Binder swaps against a TetR family regulatory protein

The target is a regulatory TetR family protein from Reinekea marinisedimentorum.

Target sequence: MYRNSTDKRVIHSAEALYNAVLELMDEKEFDKIGIKEVCEKAGIGRATFYRNFDYVDDILRFATNQHFEQLHEATCNMAPDIDTSAEIKIFFDFWVARGDLLNALYKAHRWQIFGEMFFAASQIKMQEKLERFGLNEVQYVYFHNSIQLSISTTLHTWLERNRKESSDDLVKLFELPFEMFAKMKS

Starting binder sequence: MEHLYKYLSKEYDPEAVEAFKEFFDTLMKLINGEASLEELKEARQKLREEVKKDAKEKGNDKLLEDFRFIMHLVYFFMQFQLFQKLSQ

This is the structural model for those sequences.
């Protein structure tokens, strides 16, 4: 959890700083954006910035965390037996609609922030699953991360392609293996 | 698969275990070009209903969570199977 992520004053300041970062990224590379100019564009004092943040990267981390909190809120009442296709669609609809954040992470060369937050958001009751399925810790970690990486890589590829595909197009990619085998007569 | 069926038989009622077996059999047939998507969807729906019934009778939502996790593994498995096929 990022510092003071539920404080409305911190959220308001972080949104202003985030918007300033996006505007500055239209003009220059993320790595050339300084704290002073972000604060000036956002109308936020540098003292206020340093109270809650350490680096410009932290603005992107805070924004990413807030988006994952919104995803949790949108999915916390999902039926436990939801169809996998419907679950995947909710996920891609959410992130495609919020593609500006993802694109900022991609353009800033900070995609690992998304992966870190995705991993953190999904780590629940892993020990029980290890015991129930007869997996050791190493086996579970590799399989779990491979599944999550498949999803994360789909979004990363979508960004590489300048967001040309719709969320429904991305969902169909996860159904493609079933369809391809159905068309392959033996 | 022997480890999976041992777990399933331990945790789920016989009707749900049989539905799991029918689903996995149909999935293997799909990979071999011997089943349709409709047949797989029917087997999956039957499996979902048996798992829901079992979880409700036992008051145990973990059976639903485990089913959902198994379906995630199926999607990952199918991606790997397609990759293997295309790499030939």
């Amino acid at each position: 959890m990022y510092r003071n992520s539920t404080d409305k004053r911190v959220i308001h300041s972080a949104e202003a700083l985030y918007n300033a970062v996006l505007e500055l990224m239209d003009e220059k590379e993320f790595d050339k954006i300084g704290i002073k100019e972000v604060c000036e564009k956002a109308g936020i004092g540098r003292a206020t910035f340093y109270r809650n943040f350490d680096y410009v990267d932290d603005i992107l981390r805070f924004a990413t965390n807030q988006h994952f909190e919104q995803l949790h809120e949108a999915t916390c009442n999902m039926a436990p037996d939801i169809d996998t296709s419907a679950e995947i669609k909710i996920f891609f609809d959410f992130w495609v609609a919020r593609g500006d954040l993802l694109n900022a992470l991609y353009k800033a060369h900070r995609w690992q922030i998304f992966g870190e937050m995705f991993f953190a958001a999904s780590q629940i009751k892993m020990q029980e699953k290890l015991e129930r399925f007869g997996l050791n810790e190493v086996q579970y970690v590799y399989f779990h991360n491979s599944i999550q990486l498949s999803i994360s890589t789909t979004l990363h590829t979508w960004l590489e392609r300048n967001r040309k595909e719709s969320s429904d197009d991305l969902v169909k990619l996860f159904e493609l293996p079933f369809e391809m085998f159905a068309k392959m007569k033996s | 698969m022997e480890h999976l069926y041992k777990y399933l038989s331990k945790e789920y009622d016989p009707e749900a275990v049989e539905a799991f077996k029918e689903f996995f059999d149909t999935l293997m047939k799909l990979i071999n070009g011997e089943a349709s998507l409709e047949e797989l969807k029917e087997a999956r729906q039957k499996l979902r209903e048996e798992v829901k019934k079992d979880a409700k009778e036992k008051g145990n939502d973990k059976l639903l969570e485990d089913f959902r996790f198994i379906m995630h593994l199926v999607y990952f498995f199918m991606q790997f199977q397609l990759f293997q096929k295309l790499s030939q």

All structures here are models, and every effect on binding is predicted from them, not measured.

1. Is the p.Phe67Tyr/p.Tyr75Ser binder predicted to bind more strongly than the starting design, our parent sequence? No, more weakly. Binder Phe67 has no steady contact, but Tyr75 rests against target Thr84, Ile88, Phe174 and Phe178 and hydrogen-bonds to Glu175. Serine cannot span that surface. The variant has no reliable placement, however, so neither swap can be singled out.

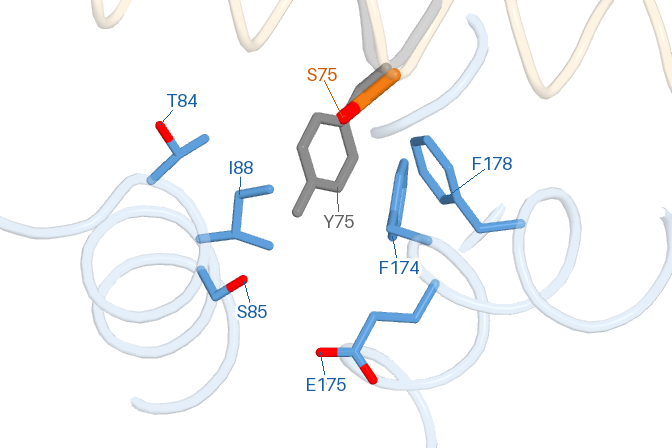
The p.Tyr75Ser swap near target Ile88, Phe174, Glu175 and Phe178, with the old side chain gray, the new one orange and target residues blue. Only one of the repeated predictions is pictured each time, with dashes for its possible hydrogen bonds; the text counts only contacts that most of the models share.

2. Is predicted binding lower or higher after p.Lys52Arg/p.Asp66Gln/p.Ile70Phe/p.Met78Trp? Lower. In the parent sequence, Lys52 and Asp66 form salt bridges with target Asp81 and Arg132, while Ile70 meets target Phe133 and Met78 lies on Pro177, Phe178 and Phe181. Glutamine gives up a charge and the new rings may crowd their sites, though the pose is too uncertain to tell.

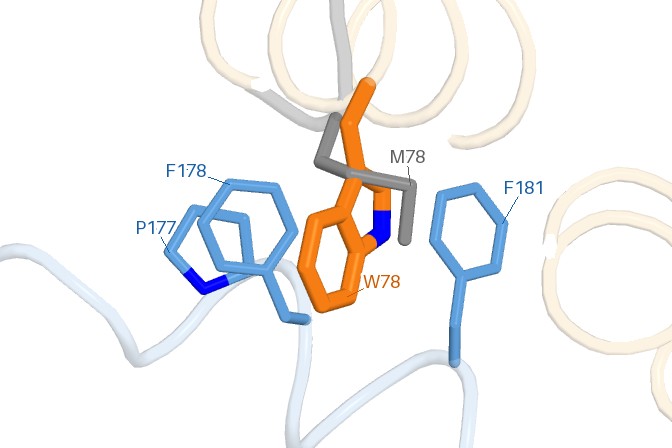
The p.Met78Trp swap beside target Pro177, Phe178 and Phe181.

3. If the parent sequence acquires p.Leu30Val/p.Tyr75Trp/p.Met78Arg/p.Leu82Ala, which way would modelled binding move? Downward, most likely. All four original residues touch the target's largely nonpolar stretch from Phe174 to Ala182. No clear binding arrangement emerges, plausibly because two side chains shrink, one grows and arginine brings charge to an oily patch.

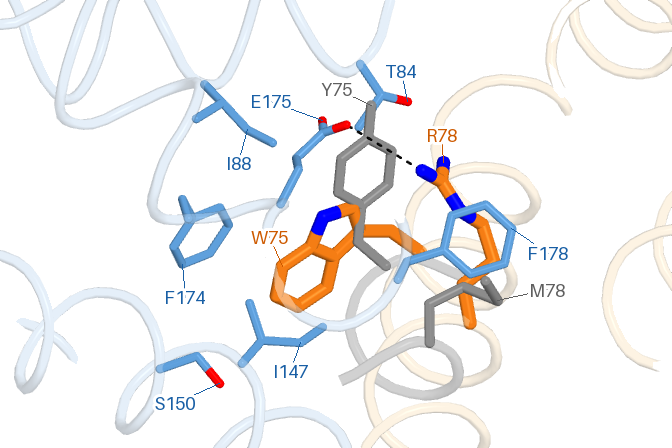
The p.Tyr75Trp/p.Met78Arg swaps near target Ile88, Ile147, Phe174 and Phe178.

4. True or false: p.His3Trp/p.Leu27Val/p.Tyr75Ser/p.Gln79Trp would favor predicted binding. True, and this becomes the parent sequence. Binder His3 has no lasting contact, whereas Trp3 reaches target Phe133 and Leu135. Trp79 trades glutamine's hydrogen bond to target Ser150 for nonpolar contact with Leu173, Leu176 and Pro177. Val27 and Ser75 only graze the target, while binder Arg44 gains a salt bridge to target Glu175. The tryptophans may outweigh the lost packing, and Ser75, also present in trial 1, is evidently tolerable in this company.

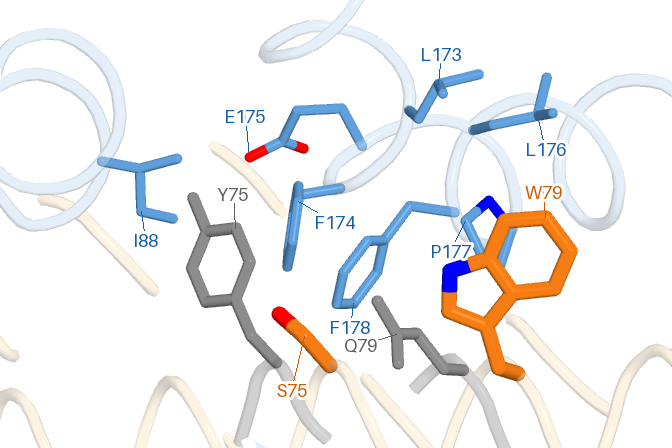
The p.Tyr75Ser/p.Gln79Trp swaps among target Leu173, Phe174, Leu176, Pro177 and Phe178.

5. What would you expect p.Met28Glu/p.Arg44Tyr/p.Glu65Ser/p.Phe69Met to do to binding? Probably weaken it greatly, according to the prediction. Binder Met28 makes no steady contact and Glu65 only brushes target Lys125 and Arg132. Losing Arg44's pairing with target Glu175, or Phe69's ring against target Phe133, could matter, but there is no dependable pose to check.

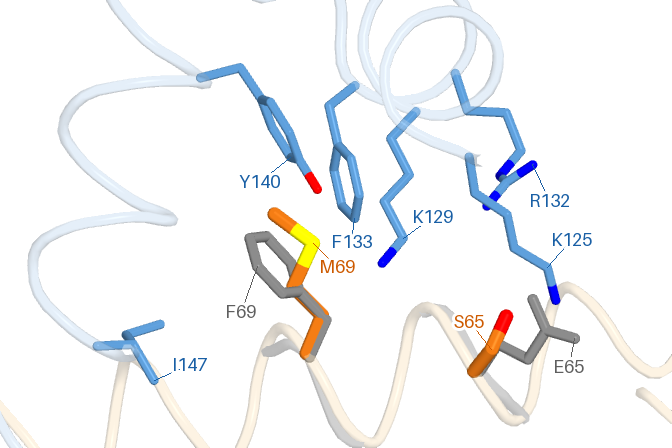
The p.Glu65Ser/p.Phe69Met swaps, overlaid on the parent's pose, near target Lys125, Arg132 and Phe133.

6. True or false: p.Arg44Gly/p.Lys62Arg changes predicted binding very little. False; it deteriorates sharply, and the binder's placement becomes uncertain. Binder Lys62 pairs with target Glu128 and sits near the like charge of Arg132, and arginine keeps that positive charge. Glycine seems the likelier problem, since it removes the bridge to target Glu175 and tends to loosen a helix.

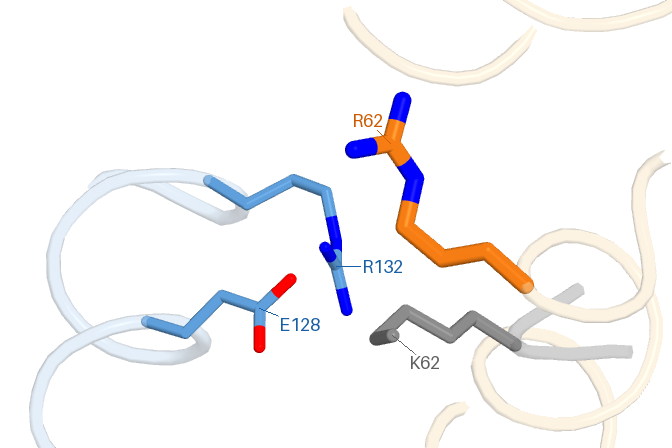
The p.Lys62Arg swap beside target Glu128 and Arg132.

7. Is the p.Gly33Ser/p.Glu65Lys variant computed to be a stronger binder than the parent sequence? No, far weaker, with no settled pose. Binder Gly33, in a loop, just skims target Ser186, and Glu65 is equally peripheral, so direct contacts explain little. Lysine may be repelled by target Lys125 and Arg132, or the loop may need glycine's flexibility.

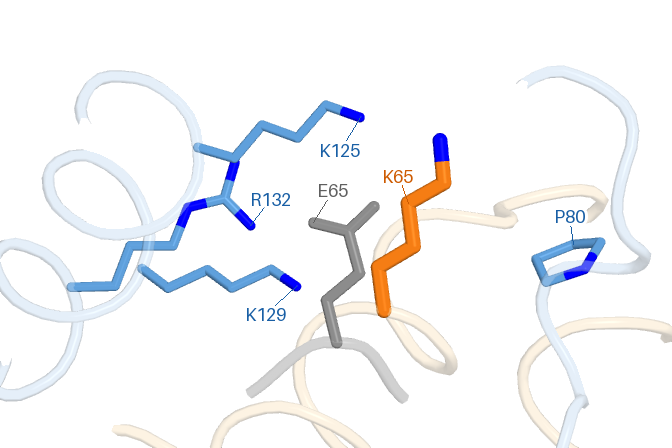
The p.Glu65Lys swap near target Lys125, Lys129 and Arg132.

8. Is modelled binding lower or higher after p.Ile31Thr/p.Glu65Gly? Much lower, and the model cannot place the binder reliably. Threonine offers less nonpolar surface than binder Ile31 presents to target Phe181. All three replacements of binder Glu65 remove a negative charge near positive target residues and accompany large losses. That suggests the charge matters, although it never changes alone.

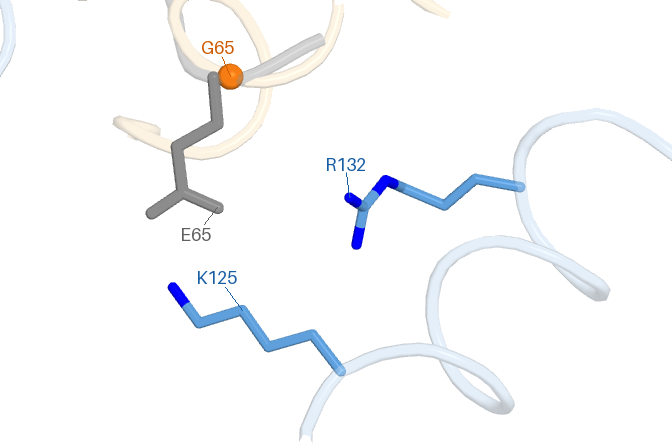
The p.Glu65Gly swap, overlaid on the parent's pose, near target Lys125 and Arg132.

9. Suppose the parent sequence acquires p.Arg48Tyr/p.Lys62Gln: where would predicted binding go? Probably nowhere; it stays about flat, and the parent sequence is kept. Like the arginine, Tyr48 touches target Asp83 and hydrogen-bonds to the Asp81 backbone, while Gln62 still leans on target Arg132. Salt bridges to target Asp81, Asp83 and Glu128 disappear. Relief of repulsion near Arg132, and binder Arg68's new contacts with target Ile82 and Thr84, may compensate.

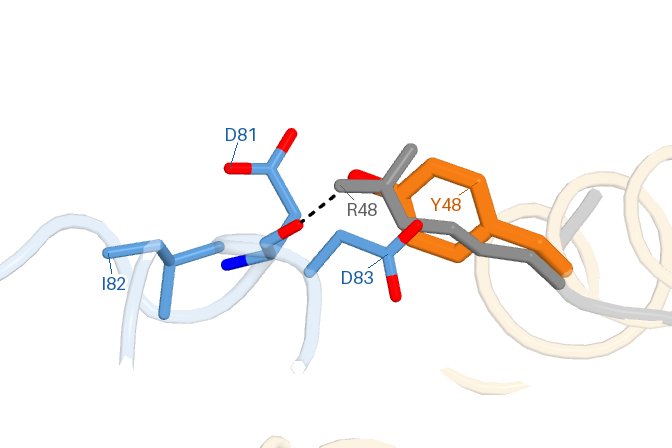
The p.Arg48Tyr swap beside target Asp81, Ile82 and Asp83.

10. True or false: p.Leu64His/p.Ile70Met/p.Ser75Gly/p.Lys85Ala would favor binding in the model. False; it would strongly disfavor it. Binder Leu64 covers target Pro80 and Asp81, Ile70 meets target Phe133, and Lys85 lies along target Phe181 and Met184. With no trustworthy pose, we can only suspect disrupted packing, along with a helix made floppier by Gly75.

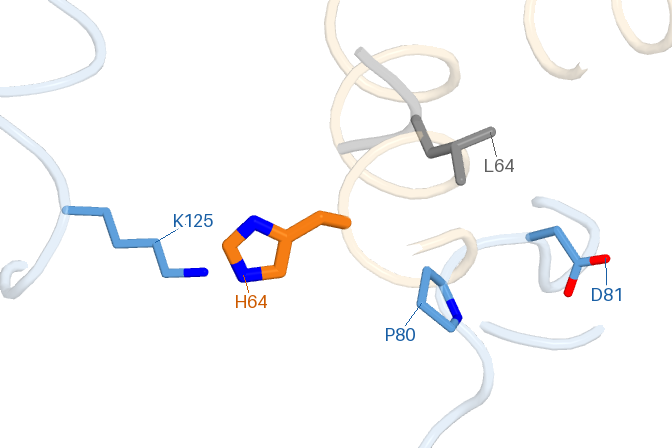
The p.Leu64His swap, overlaid on the parent's pose, near target Pro80, Asp81 and Lys125.

11. What, if anything, should p.Lys62Asp/p.Asp66Asn/p.Ser75Gly/p.Lys85Glu do to predicted binding? Probably weaken it a great deal. Binder Asp62 would face target Glu128 with a like charge, Asn66 cannot keep the salt bridge to target Arg132, and Glu85 reverses the charge beside target Phe181 and Met184. Gly75 also recurs. Any could contribute, as the complex is left ill-defined.

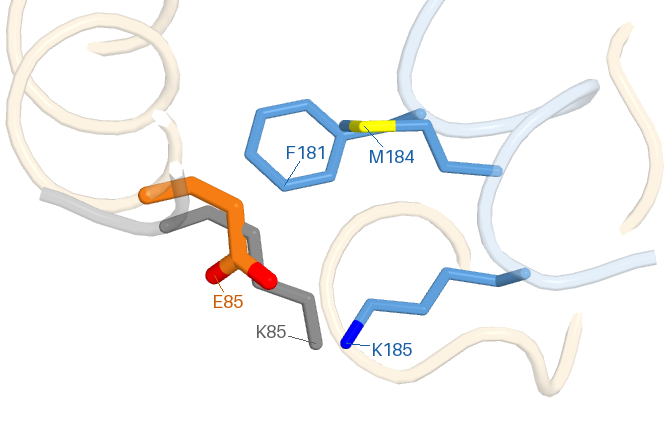
The p.Lys85Glu swap near target Phe181, Met184 and Lys185.

12. True or false: p.Trp3Ile/p.Ile31Leu makes little difference to computed binding. False; it deteriorates. Binder Leu31 keeps isoleucine's contact with target Phe181, and Leu73 gains one with target Phe143. Ile3, however, only brushes target Phe133 and Leu135, which tryptophan lies against. Losing the broad ring is the likelier cause.

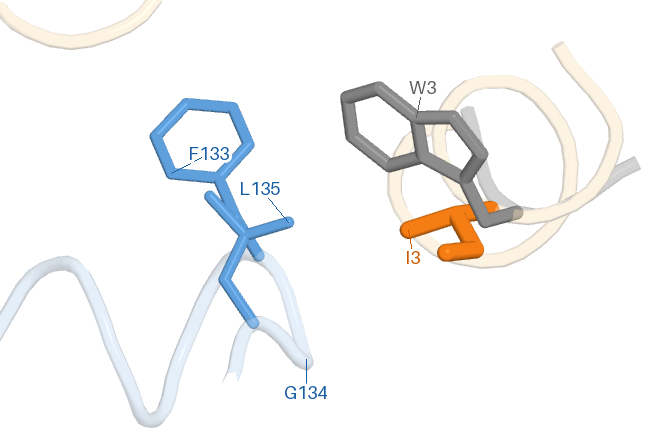
The p.Trp3Ile swap beside target Phe133, Gly134 and Leu135.

13. Is the p.Phe23Tyr/p.Phe76Gln variant predicted to bind more strongly than the parent sequence? Yes, and it takes over as parent. Binder Tyr23 just reaches target Phe178, where phenylalanine has no stable contact. Phe76 only grazes target Ser146, whereas Gln76 settles against Ile147. Binder Ser75 now hydrogen-bonds to the backbone of target Phe174, though binder His72 loses its bond to target Glu87. The slimmer glutamine may let the helix seat better, but the two swaps share the credit.

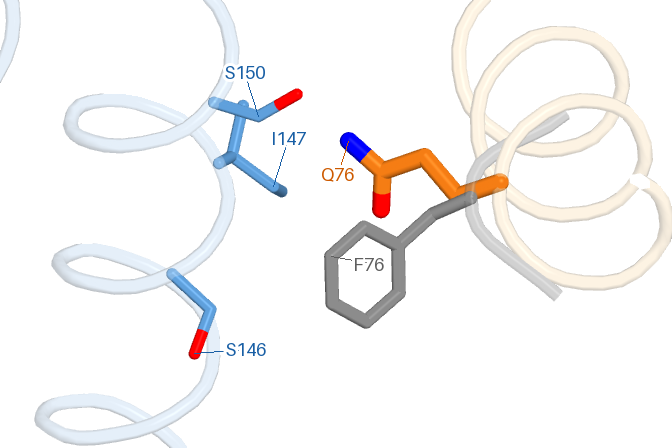
The p.Phe76Gln swap near target Ser146, Ile147 and Ser150.

14. Is predicted binding lower or higher after p.His72Ile? Higher, and this lone swap is carried forward. Having lost its hydrogen bond, the binder's histidine is a polar ring against nonpolar target Ile88. Isoleucine keeps that contact with what is probably a better chemical match, and binder Phe69 now also reaches target Phe143.

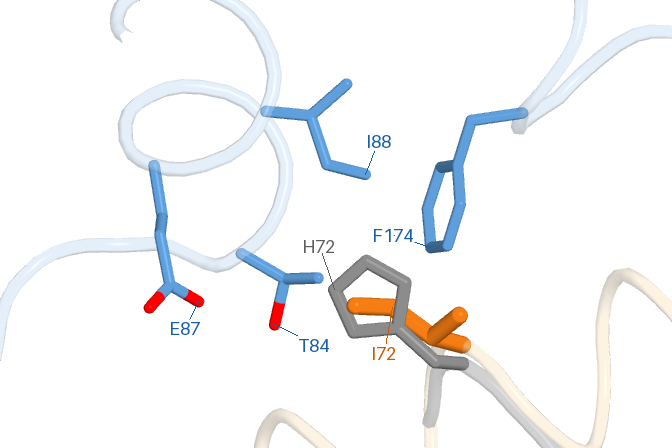
The p.His72Ile swap among target Thr84, Glu87, Ile88 and Phe174.

15. If the parent sequence acquires p.Trp3Phe/p.Leu64Asn/p.Ser75Tyr/p.Trp79His, which way would modelled binding move? Most likely far downward. Binder Phe3 loses hold of target Phe133, and His79 keeps target Pro177 but gives up Leu173 and Leu176. Asn64 still touches target Pro80 and Asp81. Tyr75 regains broad packing and hydrogen-bonds to target Ser85 and Glu175, yet the salt bridges from binder Arg44 to Glu175 and from binder Glu65 to target Lys129 vanish. Tyrosine's extra contacts apparently cannot offset these losses.

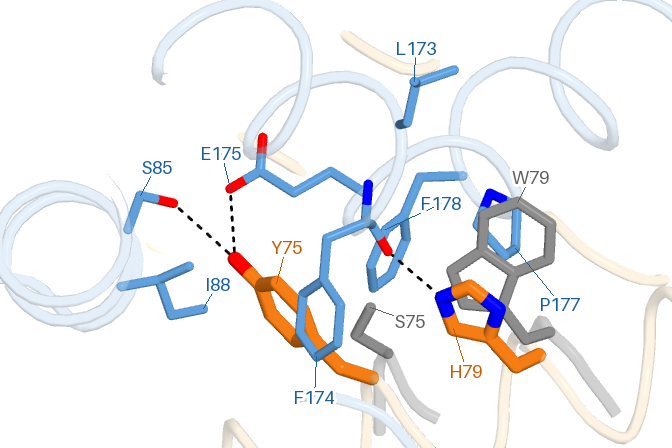
The p.Ser75Tyr/p.Trp79His swaps near target Ile88, Leu173, Phe174, Glu175 and Pro177.

The best design comes from trial 14 and is predicted to bind far better than the start. It carries p.His3Trp/p.Phe23Tyr/p.Leu27Val/p.His72Ile/p.Tyr75Ser/p.Phe76Gln/p.Gln79Trp.

Final binder sequence: MEWLYKYLSKEYDPEAVEAFKEYFDTVMKLINGEASLEELKEARQKLREEVKKDAKEKGNDKLLEDFRFIMILVSQFMWFQLFQKLSQ

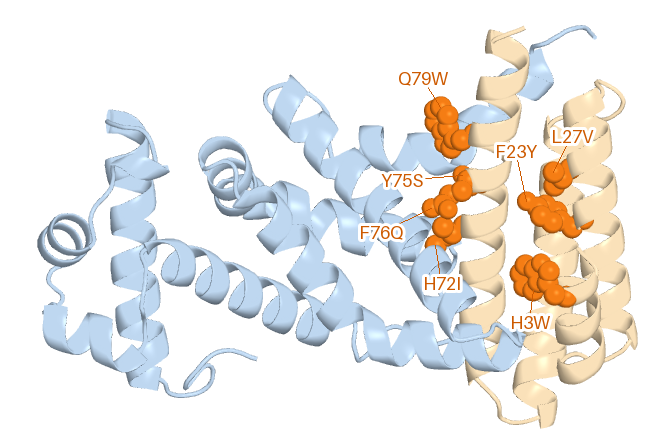
The whole final complex, with the target pale blue, the binder pale orange and side chains that differ from the start as orange spheres.

What does this target want? The predictions favor nonpolar cover for its Leu173 to Met184 stretch, supplied by binder Trp79, Met78, Leu82, Leu30 and Ile31, with a small Ser75 bonding to the target backbone. They favor similar cover around target Phe133, Phe143 and Ile147, from binder Trp3, Phe69, Ile70 and Leu73. Isoleucine at binder position 72, facing target Ile88, is the only gain tested alone, while Tyr23 and Gln76 are favored as a pair.

Around these patches, the models favor keeping binder Arg44 opposite target Glu175, and acidic binder residues 65 and 66 opposite target Lys129 and Arg132. The charges at binder positions 48 and 62 appear dispensable when removed together. On the evidence of combined swaps, the predictions argue against shrinking either tryptophan, putting glycine in the contacting helices, placing charge at position 78, or removing the negative charge at position 65.